The target was a DUF86 domain-containing protein from Devosia, possibly a single domain of it. Its binding site was mostly helical, with loop residues at the margins, and the binder was a nanobody.

Target sequence: MSDERIASHLDAIYDAASGAPEIIEHLSKAEFLTNRTAKLAAVMTLVIIGEAAARILQQHPEYAASHPEIPWPNIRSMRNRGAHGYDDLNFETVWDTVTNDLPVLAAQTKLLLGEFGGPLPPQIGS

Starting nanobody: DVQLVESGGGLVQPGGSLRLSCAASESSSNIGNIAWYRQGPGEQRELVAVILVLGFIKYADSVKGRFTISRDNAKNMVYLLMSNLRPEDTAVYYCNRFRGTPWGQGTQVTVSS

A model of the two together, with the target as the first chain:
């Protein structure tokens, strides 16, 4: 069954998206835009999420097609942000993505992970 | 400070279509996450549709299947294509950032025979 592989990729997305607020939790937008460490951490978070979405699209295209509420191609494209030079990145867009899109993505992937039984042992959760 | 400008409203017959546009007045600011709202006469403003930077979309049940929200990142624009319009869709339509900005003037949509 491919369920374990799909769940593994969803878990990678969930872990990264749900952890993203820690990157910025003590920063205003203005402070983020001048904080090199936070900006690099945010970009890497987006790249990690994008790679996991790319694996789902490549290895499990039927699953991705059955969940059109998640914009898989747009999320996959985030892996390309690591290929750009630092000065070419739009960090206002990175800020908007981290503060707005990632909480939605985390909530959606949590719901999807629930369909695979989540992190609980099957005998307890079933 | 981002100011958003709505356009594309007008008078249309039932069953007709309109496309509303939402633009940032300052090109240096990303339009960001956008929600369309509407307010009918004597009614409270209600959410119609949302589109986030990555393209997550949500519609109010009353417009699902008839309205389509989209974005054009090259033009820094968000659109609301309204199809199969009904008299109850008559309202002033506003776009706003998901996290809130000052409300614009809105654009009037009137559906009547």
């Amino acid at each position: 069954m491919s369920d374990e592989r799909i769940a593994s990729h969803l878990d990678a997305i969930y872990d990264a998206a749900s952890g993203a607020p820690e990157i910025i939790e003590h920063l205003s937008k203005a402070e983020f835009l001048t904080n090199r460490t936070a900006k690099l951490a945010a970009v890497m978070t987006l790249v990690i999420i994008g790679e996991a979405a790319a694996r789902i699209l490549q290895q499990h295209p039927e699953y991705a097609a059955s969940h059109p509420e998640i914009p898989w191609p747009n999320i996959r494209s985030m892996r390309n942000r690591g290929a750009h030079g630092y000065d070419d990145l739009n960090f206002e867009t990175v800020w908007d993505t981290v503060t707005n899109d990632l909480p939605v993505l985390a909530a959606q992937t949590k719901l999807l992970l629930g369909e695979f039984g989540g992190p609980l042992p099957p005998q307890i959760g079933s | 400070d981002v100011q958003l400008v709505e356009s594309g409203g007008g008078l249309v017959q039932p069953g007709g279509s309109l496309r509303l546009s939402c633009a940032a007045s300052e090109s240096s600011s990303n339009i960001g996450n956008i929600a369309w709202y509407r307010q009918g006469p004597g009614e409270q403003r209600e959410l119609v549709a949302v589109i986030l930077v990555l393209g997550f979309i949500k519609y109010a049940d009353s417009v699902k299947g008839r309205f389509t929200i989209s974005r054009d990142n090259a033009k820094n624009m968000v659109y609301l294509l309204m199809s199969n319009l009904r008299p109850e869709d008559t309202a002033v339509y506003y776009c706003n950032r998901f996290r809130g900005t000052p409300w614009g003037q809105g654009t009037q949509v009137t559906v009547s025979s």

Nothing here was made or assayed, so all structures and effects on binding are computed. Numbering is sequential along each chain, not by an antibody scheme.

At the start, the nanobody's CDR2 lay against target N74, M78, T97, D101 and a nonpolar patch of I70, P71, V104 and L105. CDR1 reached target T93 and N100, and CDR3 came near target K29. Every mutation was in the nanobody, and each mutant was built on and compared with the template, the best design up to that point.

## Mutant 1: F56I

Following F56I, the nanobody was predicted to bind more weakly. F56, in CDR2, had rested on target I70, P71, V104 and L105, whereas the mutant could not be placed reliably. A short, branched isoleucine probably could not cover that patch as the flat ring did.

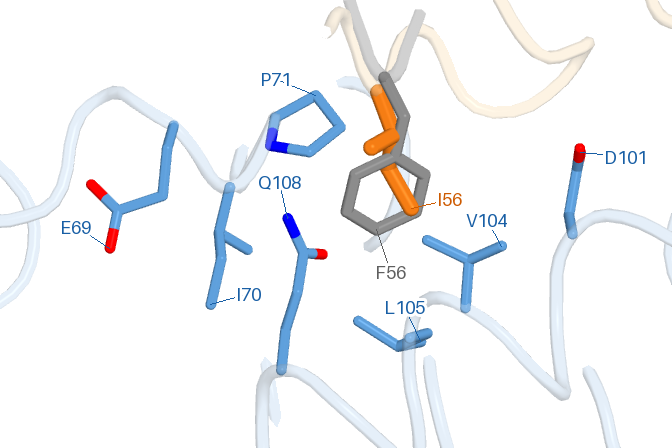
F56I beside target I70, P71, V104 and L105, with the old side chain in gray, the new in orange and target residues in blue. In every panel, a dashed line is a polar contact in that particular model; the text follows the consensus of the predictions, so the two can differ.

## Mutant 2: G32M

With G32M, modelled binding rose, and this became the template. The CDR1 glycine had made no lasting contact; methionine grazed target D96, and the nanobody's V53 gained packing on target T93. So light a touch suggests an indirect benefit, perhaps a steadier loop.

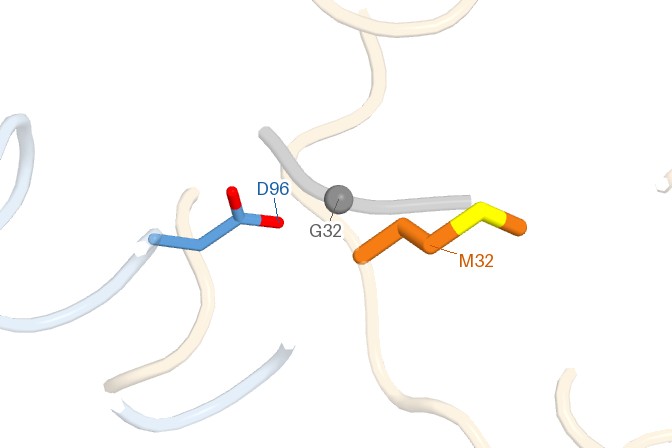
G32M near target D96.

## Mutant 3: R97V

By the model's reckoning, R97V bound about as well as the template, which was kept. In CDR3, R97 had formed a salt bridge with target D96 but also sat near the like charge of target K29. Valine did neither, so the lost attraction and repulsion may have cancelled.

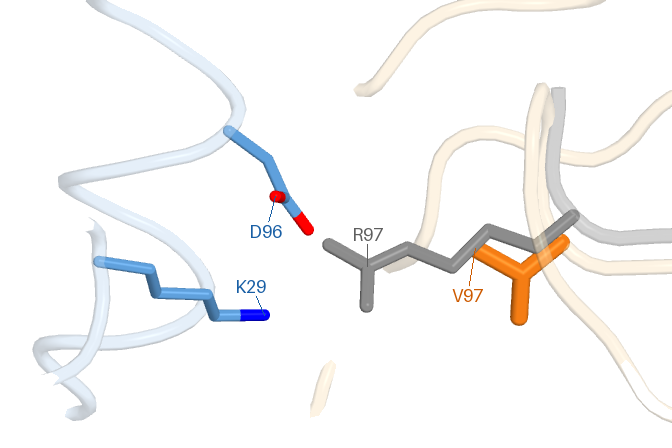
R97V with target K29 and D96.

## Mutant 4: F56Y+R99Q

After F56Y+R99Q, predicted binding was far weaker. F56 had packed against target P71, D101, V104 and L105, R99 in CDR3 had no stable partner, and the mutant had no trustworthy pose. A hydroxyl on a largely nonpolar patch is the natural suspect, but the mutations were not separated.

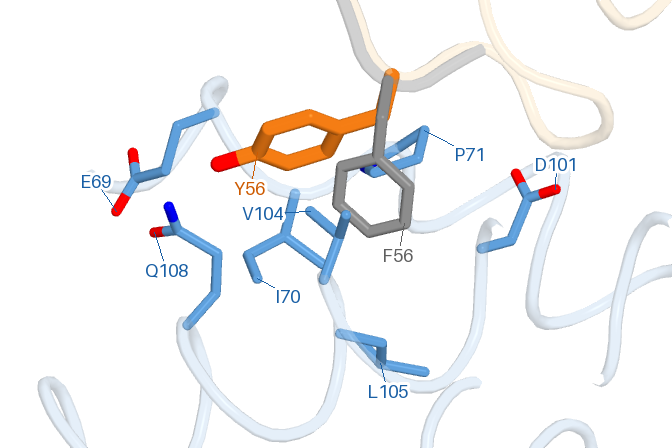
F56Y, laid onto the template's pose, among target P71, D101, V104 and L105.

## Mutant 5: L52Q

L52Q lowered binding in the model. The CDR2 leucine had packed against target N100 and D101; glutamine kept that packing and added a hydrogen bond to the N100 backbone. The bond apparently did not repay the cost of taking a polar amide out of water.

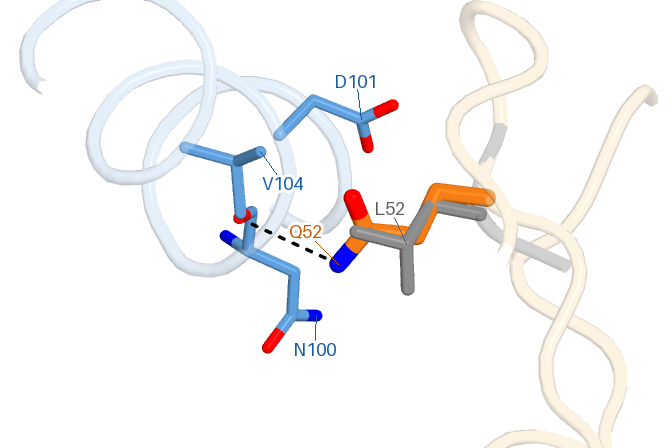
L52Q beside target N100 and D101.

## Mutant 6: N33S

The model judged N33S a far stronger binder, and it became the template. In CDR1, asparagine had only brushed target D96, N100 and D101, whereas serine hydrogen-bonded to D96 through both side chain and backbone. The nanobody's V53 also shifted its packing from target T93 to D96. A small hydroxyl side chain probably let the loop settle close to the carboxylate.

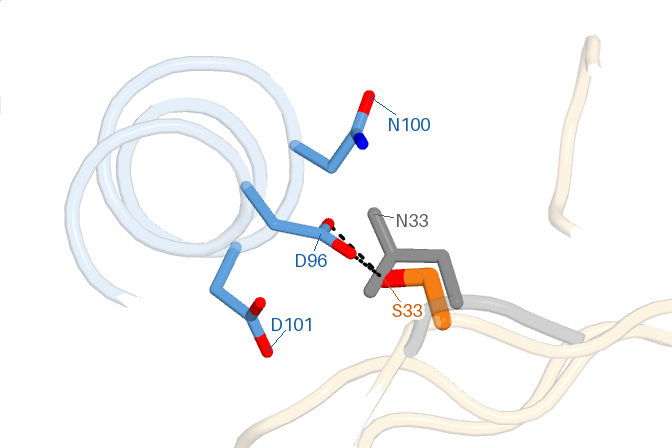
N33S with target D96, N100 and D101.

## Mutant 7: G55I

Following G55I, the nanobody was expected to bind far more weakly. The CDR2 glycine had skimmed target P71, N74 and D101, and isoleucine left no dependable pose. There may be no room for a side chain here, or the turn may need backbone angles that glycine adopts most easily.

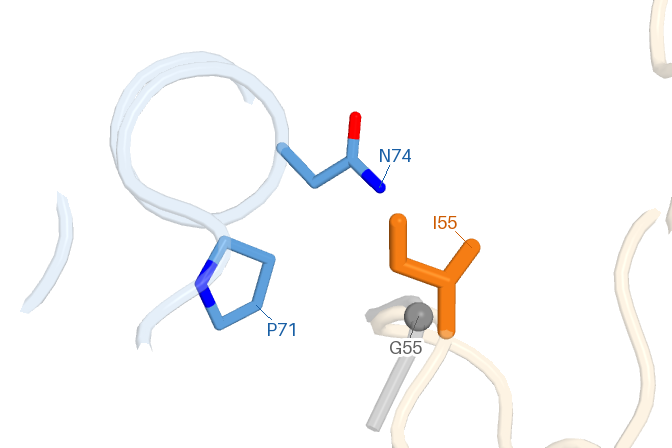
G55I next to target P71 and N74.

## Mutant 8: L54V

With L54V, computed binding dropped. At the tip of CDR2, L54 had packed on target M78, T97 and D101 while its backbone hydrogen-bonded to N74 and D101. Valine preserved all of this except the T97 contact, suggesting that leucine's extra reach mattered.

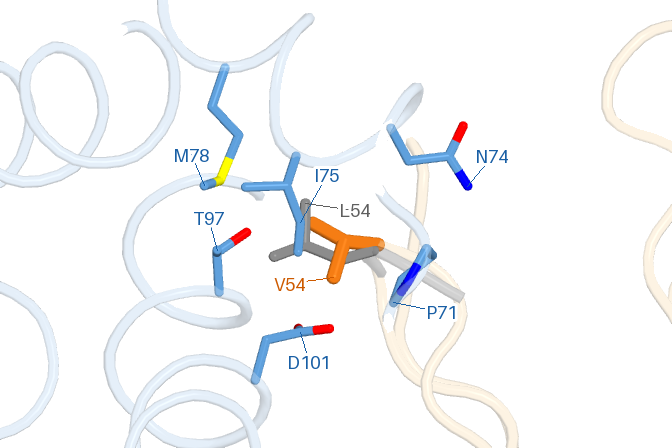
L54V among target N74, M78, T97 and D101.

## Mutant 9: G55L

In the model, G55L was a far weaker binder than the template. Leucine packed on target N74, which glycine had only skimmed, and the nanobody's V53 gained contact with target T93. However, the neighbouring L54 lost its backbone hydrogen bond to N74, as though the added bulk had displaced the turn.

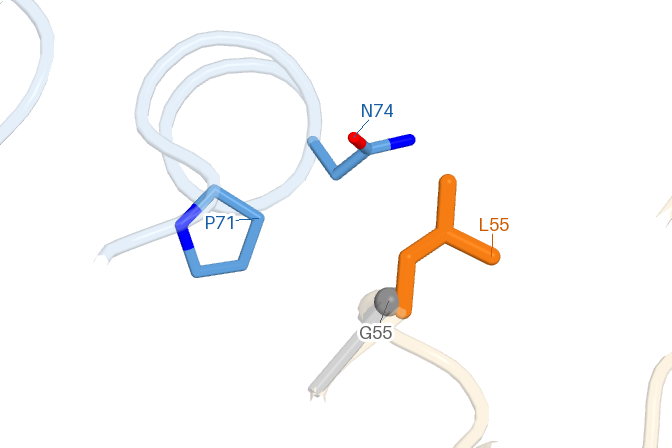
G55L beside target P71 and N74.

## Mutant 10: M32Q+L52K

After M32Q+L52K, predicted binding fell steeply. Glutamine grazed target D96 just as methionine had. Lysine hydrogen-bonded to the backbone of target N100 and still packed there, but lost leucine's contact with D101, while the nanobody's V53 picked up target T93. This echoed the polar substitution in L52Q, although M32Q may have shared the blame.

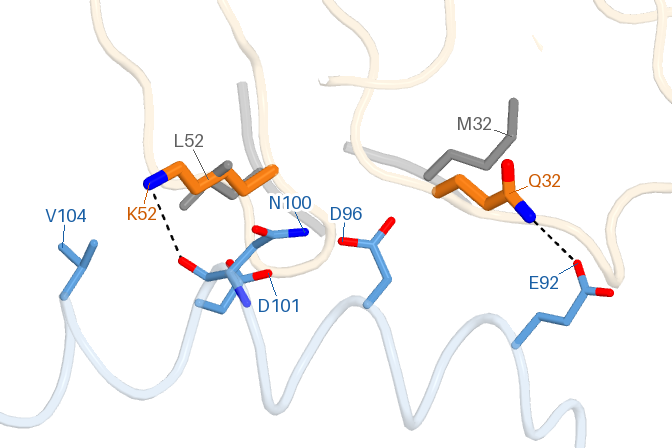
M32Q+L52K with target D96, N100 and D101.

## Mutant 11: F98Y+G100D

F98Y+G100D raised modelled binding, and both CDR3 mutations passed into the template. Tyrosine lay against target N100 as phenylalanine had, and the nanobody's position 100 made no persistent contact as either glycine or aspartate. The contacts did not explain the gain, and neither mutation could be credited alone.

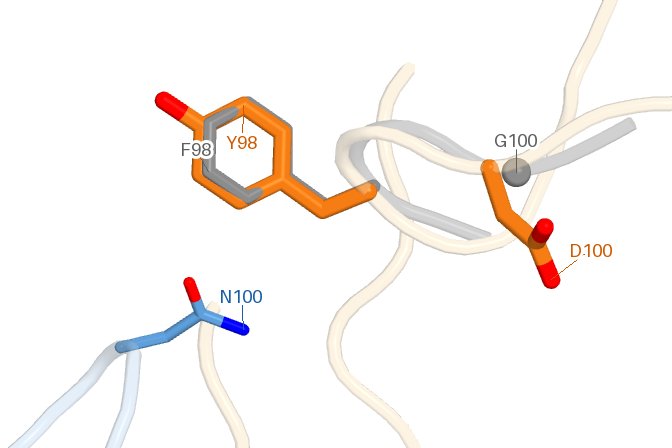
F98Y+G100D near target N100.

## Mutant 12: S33G+V53N

By the model's estimate, S33G+V53N bound far more weakly. Glycine gave up serine's hydrogen bonds to target D96. In CDR2, asparagine kept the backbone bond to target D101 but traded valine's packing on T93 and D96 for a hydrogen bond to T97.

The nanobody's N30 and I31 also lost hydrogen bonds to target N90 and T93, respectively. Its R99 gained one to target N100 and its R97 no longer neighboured target K29, but these changes apparently could not offset a loosened CDR1. Either mutation could have been responsible.

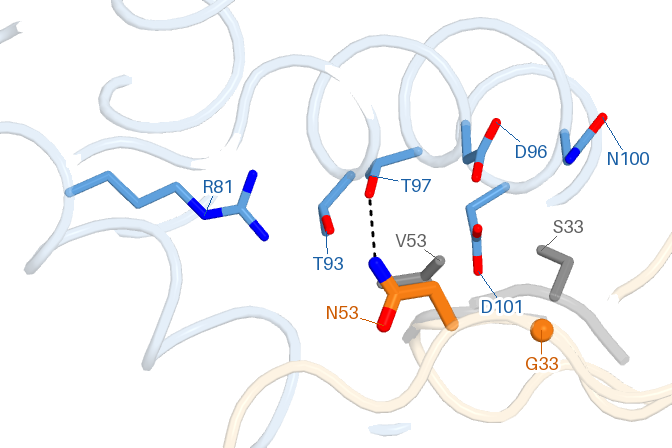
S33G+V53N among target T93, D96, T97 and D101.

## Mutant 13: S33R

Following S33R, the predicted affinity was far lower. Arginine might seem a natural partner for target D96, yet it only brushed D96 and N100, and serine's hydrogen bonds vanished. The nanobody's Y98 exchanged its packing on N100 for hydrogen bonds to both residues and packing on D96. Arginine was probably too long for this spot.

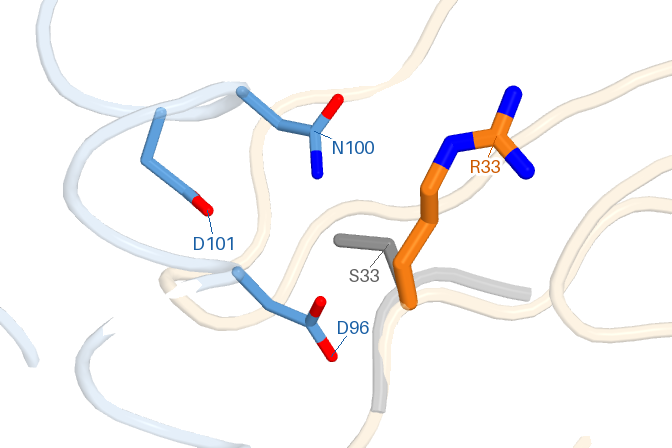
S33R with target D96, N100 and D101.

## Mutant 14: F56L+R99S

With F56L+R99S, computed binding dropped sharply. Leucine still met target P71, D101, V104 and L105, while serine lost arginine's faint contact with target N100. Elsewhere, the nanobody's I31 lost its backbone bond to target T93, and its R97 lost a salt bridge, by now with target E92. Leucine may have filled the patch less well than a ring, but R99S could also have contributed.

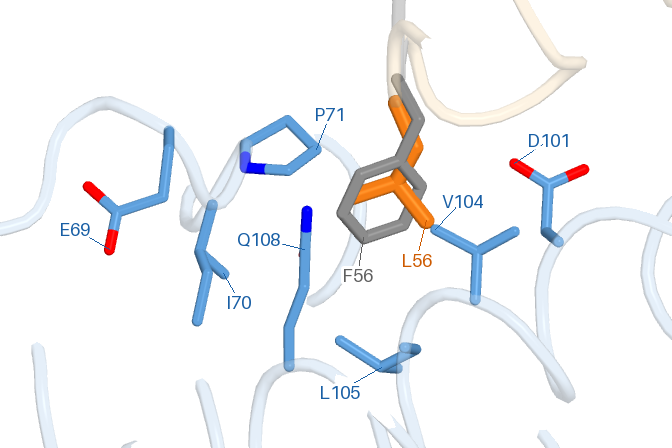
F56L against target P71, D101, V104 and L105.

## Mutant 15: N30G

The model rated N30G about level with the template, which stayed in place. The CDR1 asparagine had hydrogen-bonded to and packed against target N90; glycine merely grazed N90 and T93. That bond to a target loop was evidently worth little, perhaps because water could replace it.

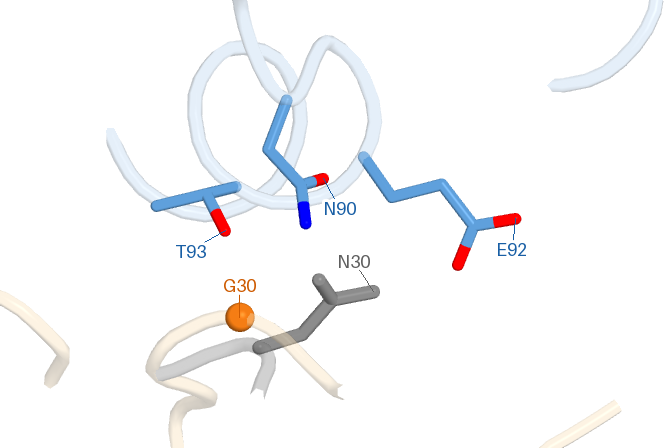
N30G near target N90 and T93.

## Mutant 16: S33T

After S33T, the nanobody was expected to bind more weakly. Threonine kept a hydroxyl but hydrogen-bonded to target N100 instead of D96. The nanobody's R97 gained a salt bridge to D96, while its Y98 lost packing on N100. Even one extra methyl group seemed enough to spoil serine's geometry.

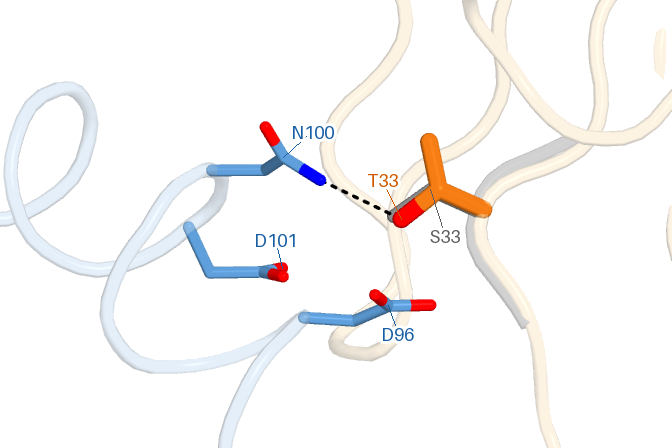
S33T with target D96 and N100.

## Mutant 17: G55Y

G55Y greatly reduced binding in the model. Where glycine had lightly touched target N74 and D101, tyrosine packed on N74, and the nanobody's L54 again lost its backbone bond to that residue. Aromatic and aliphatic replacements fared alike, pointing to a need for glycine's small size or flexibility.

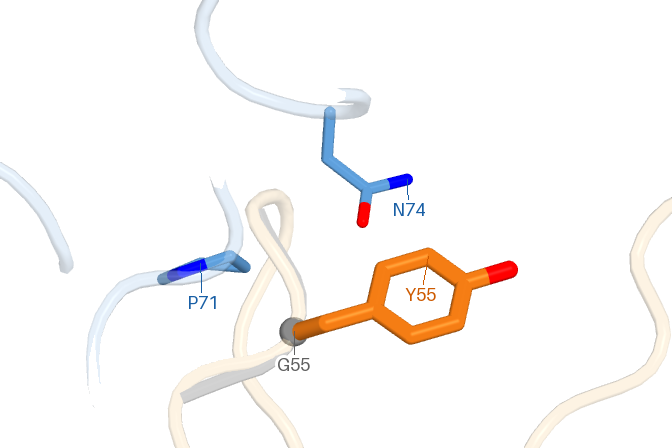
G55Y beside target P71 and N74.

## Mutant 18: R97K

By the model's reckoning, R97K bound about as well as the template and was not adopted. Lysine reproduced both the salt bridge to target E92 and the unfavourable proximity to target K29. Together with R97V, this suggested that the position contributed little on balance.

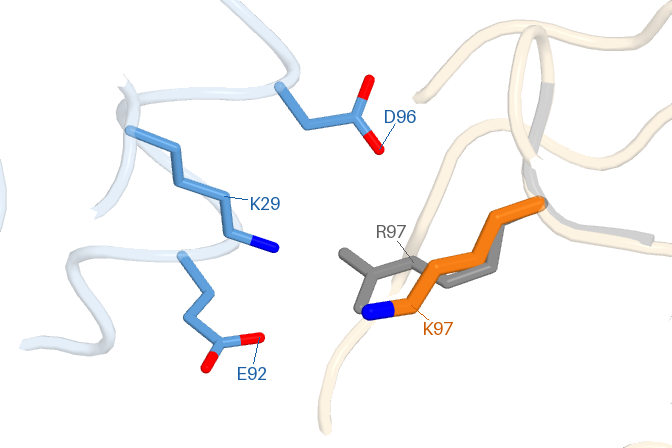
R97K with target K29 and E92.

## Mutant 19: M32K

Following M32K, predicted binding weakened. Methionine had grazed target D96, but lysine made no sustained contact despite its complementary charge, and the nanobody's S33 lost its hydrogen bonds to D96. Position 32 therefore seemed to act by helping to position nearby residues.

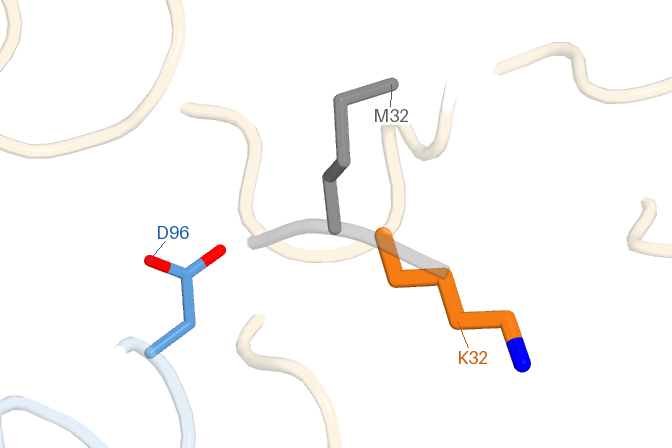
M32K near target D96.

## What the target wants

The best design carried G32M+N33S+F98Y+G100D. It had a confidently modelled interface and was predicted to bind far more strongly than the starting nanobody.

Final nanobody: DVQLVESGGGLVQPGGSLRLSCAASESSSNIMSIAWYRQGPGEQRELVAVILVLGFIKYADSVKGRFTISRDNAKNMVYLLMSNLRPEDTAVYYCNRYRDTPWGQGTQVTVSS

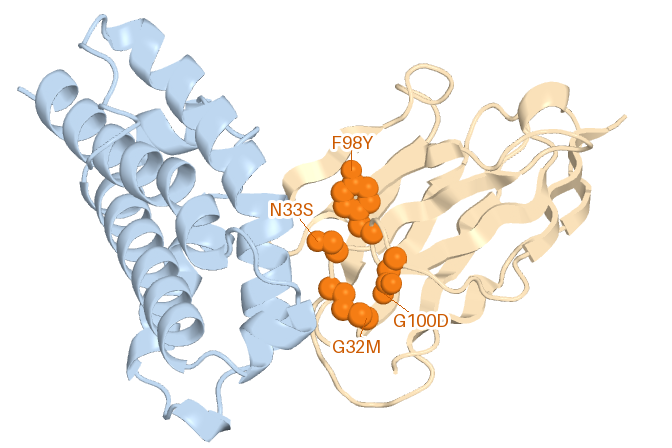
The final complex, with the target in pale blue, the nanobody in pale orange and the side chains that differ from the start as orange spheres.

The predictions favoured a largely nonpolar CDR2 held by backbone hydrogen bonds to target N74 and D101. The nanobody did best with L52 against target N100 and D101, L54 reaching target M78 and T97, glycine at 55, and the F56 ring on target P71, V104 and L105. Its V53 packed on target T93 and D96, though it was never changed alone.

In CDR1, they favoured a small serine at 33, hydrogen-bonded to target D96, with methionine beside it at 32. In CDR3, the nanobody's Y98 and D100 were favoured as a pair, while its positions 30 and 97 tolerated the changes tried.

The predictions argued against bulk at nanobody position 55, a shorter side chain at 54, polar residues at 52, replacing phenylalanine at 56, and anything larger than serine at 33. Lysine at 32 or arginine at 33 brought no predicted benefit from the acidic target D96 nearby; on this surface, close fit appeared to matter more than opposite charge.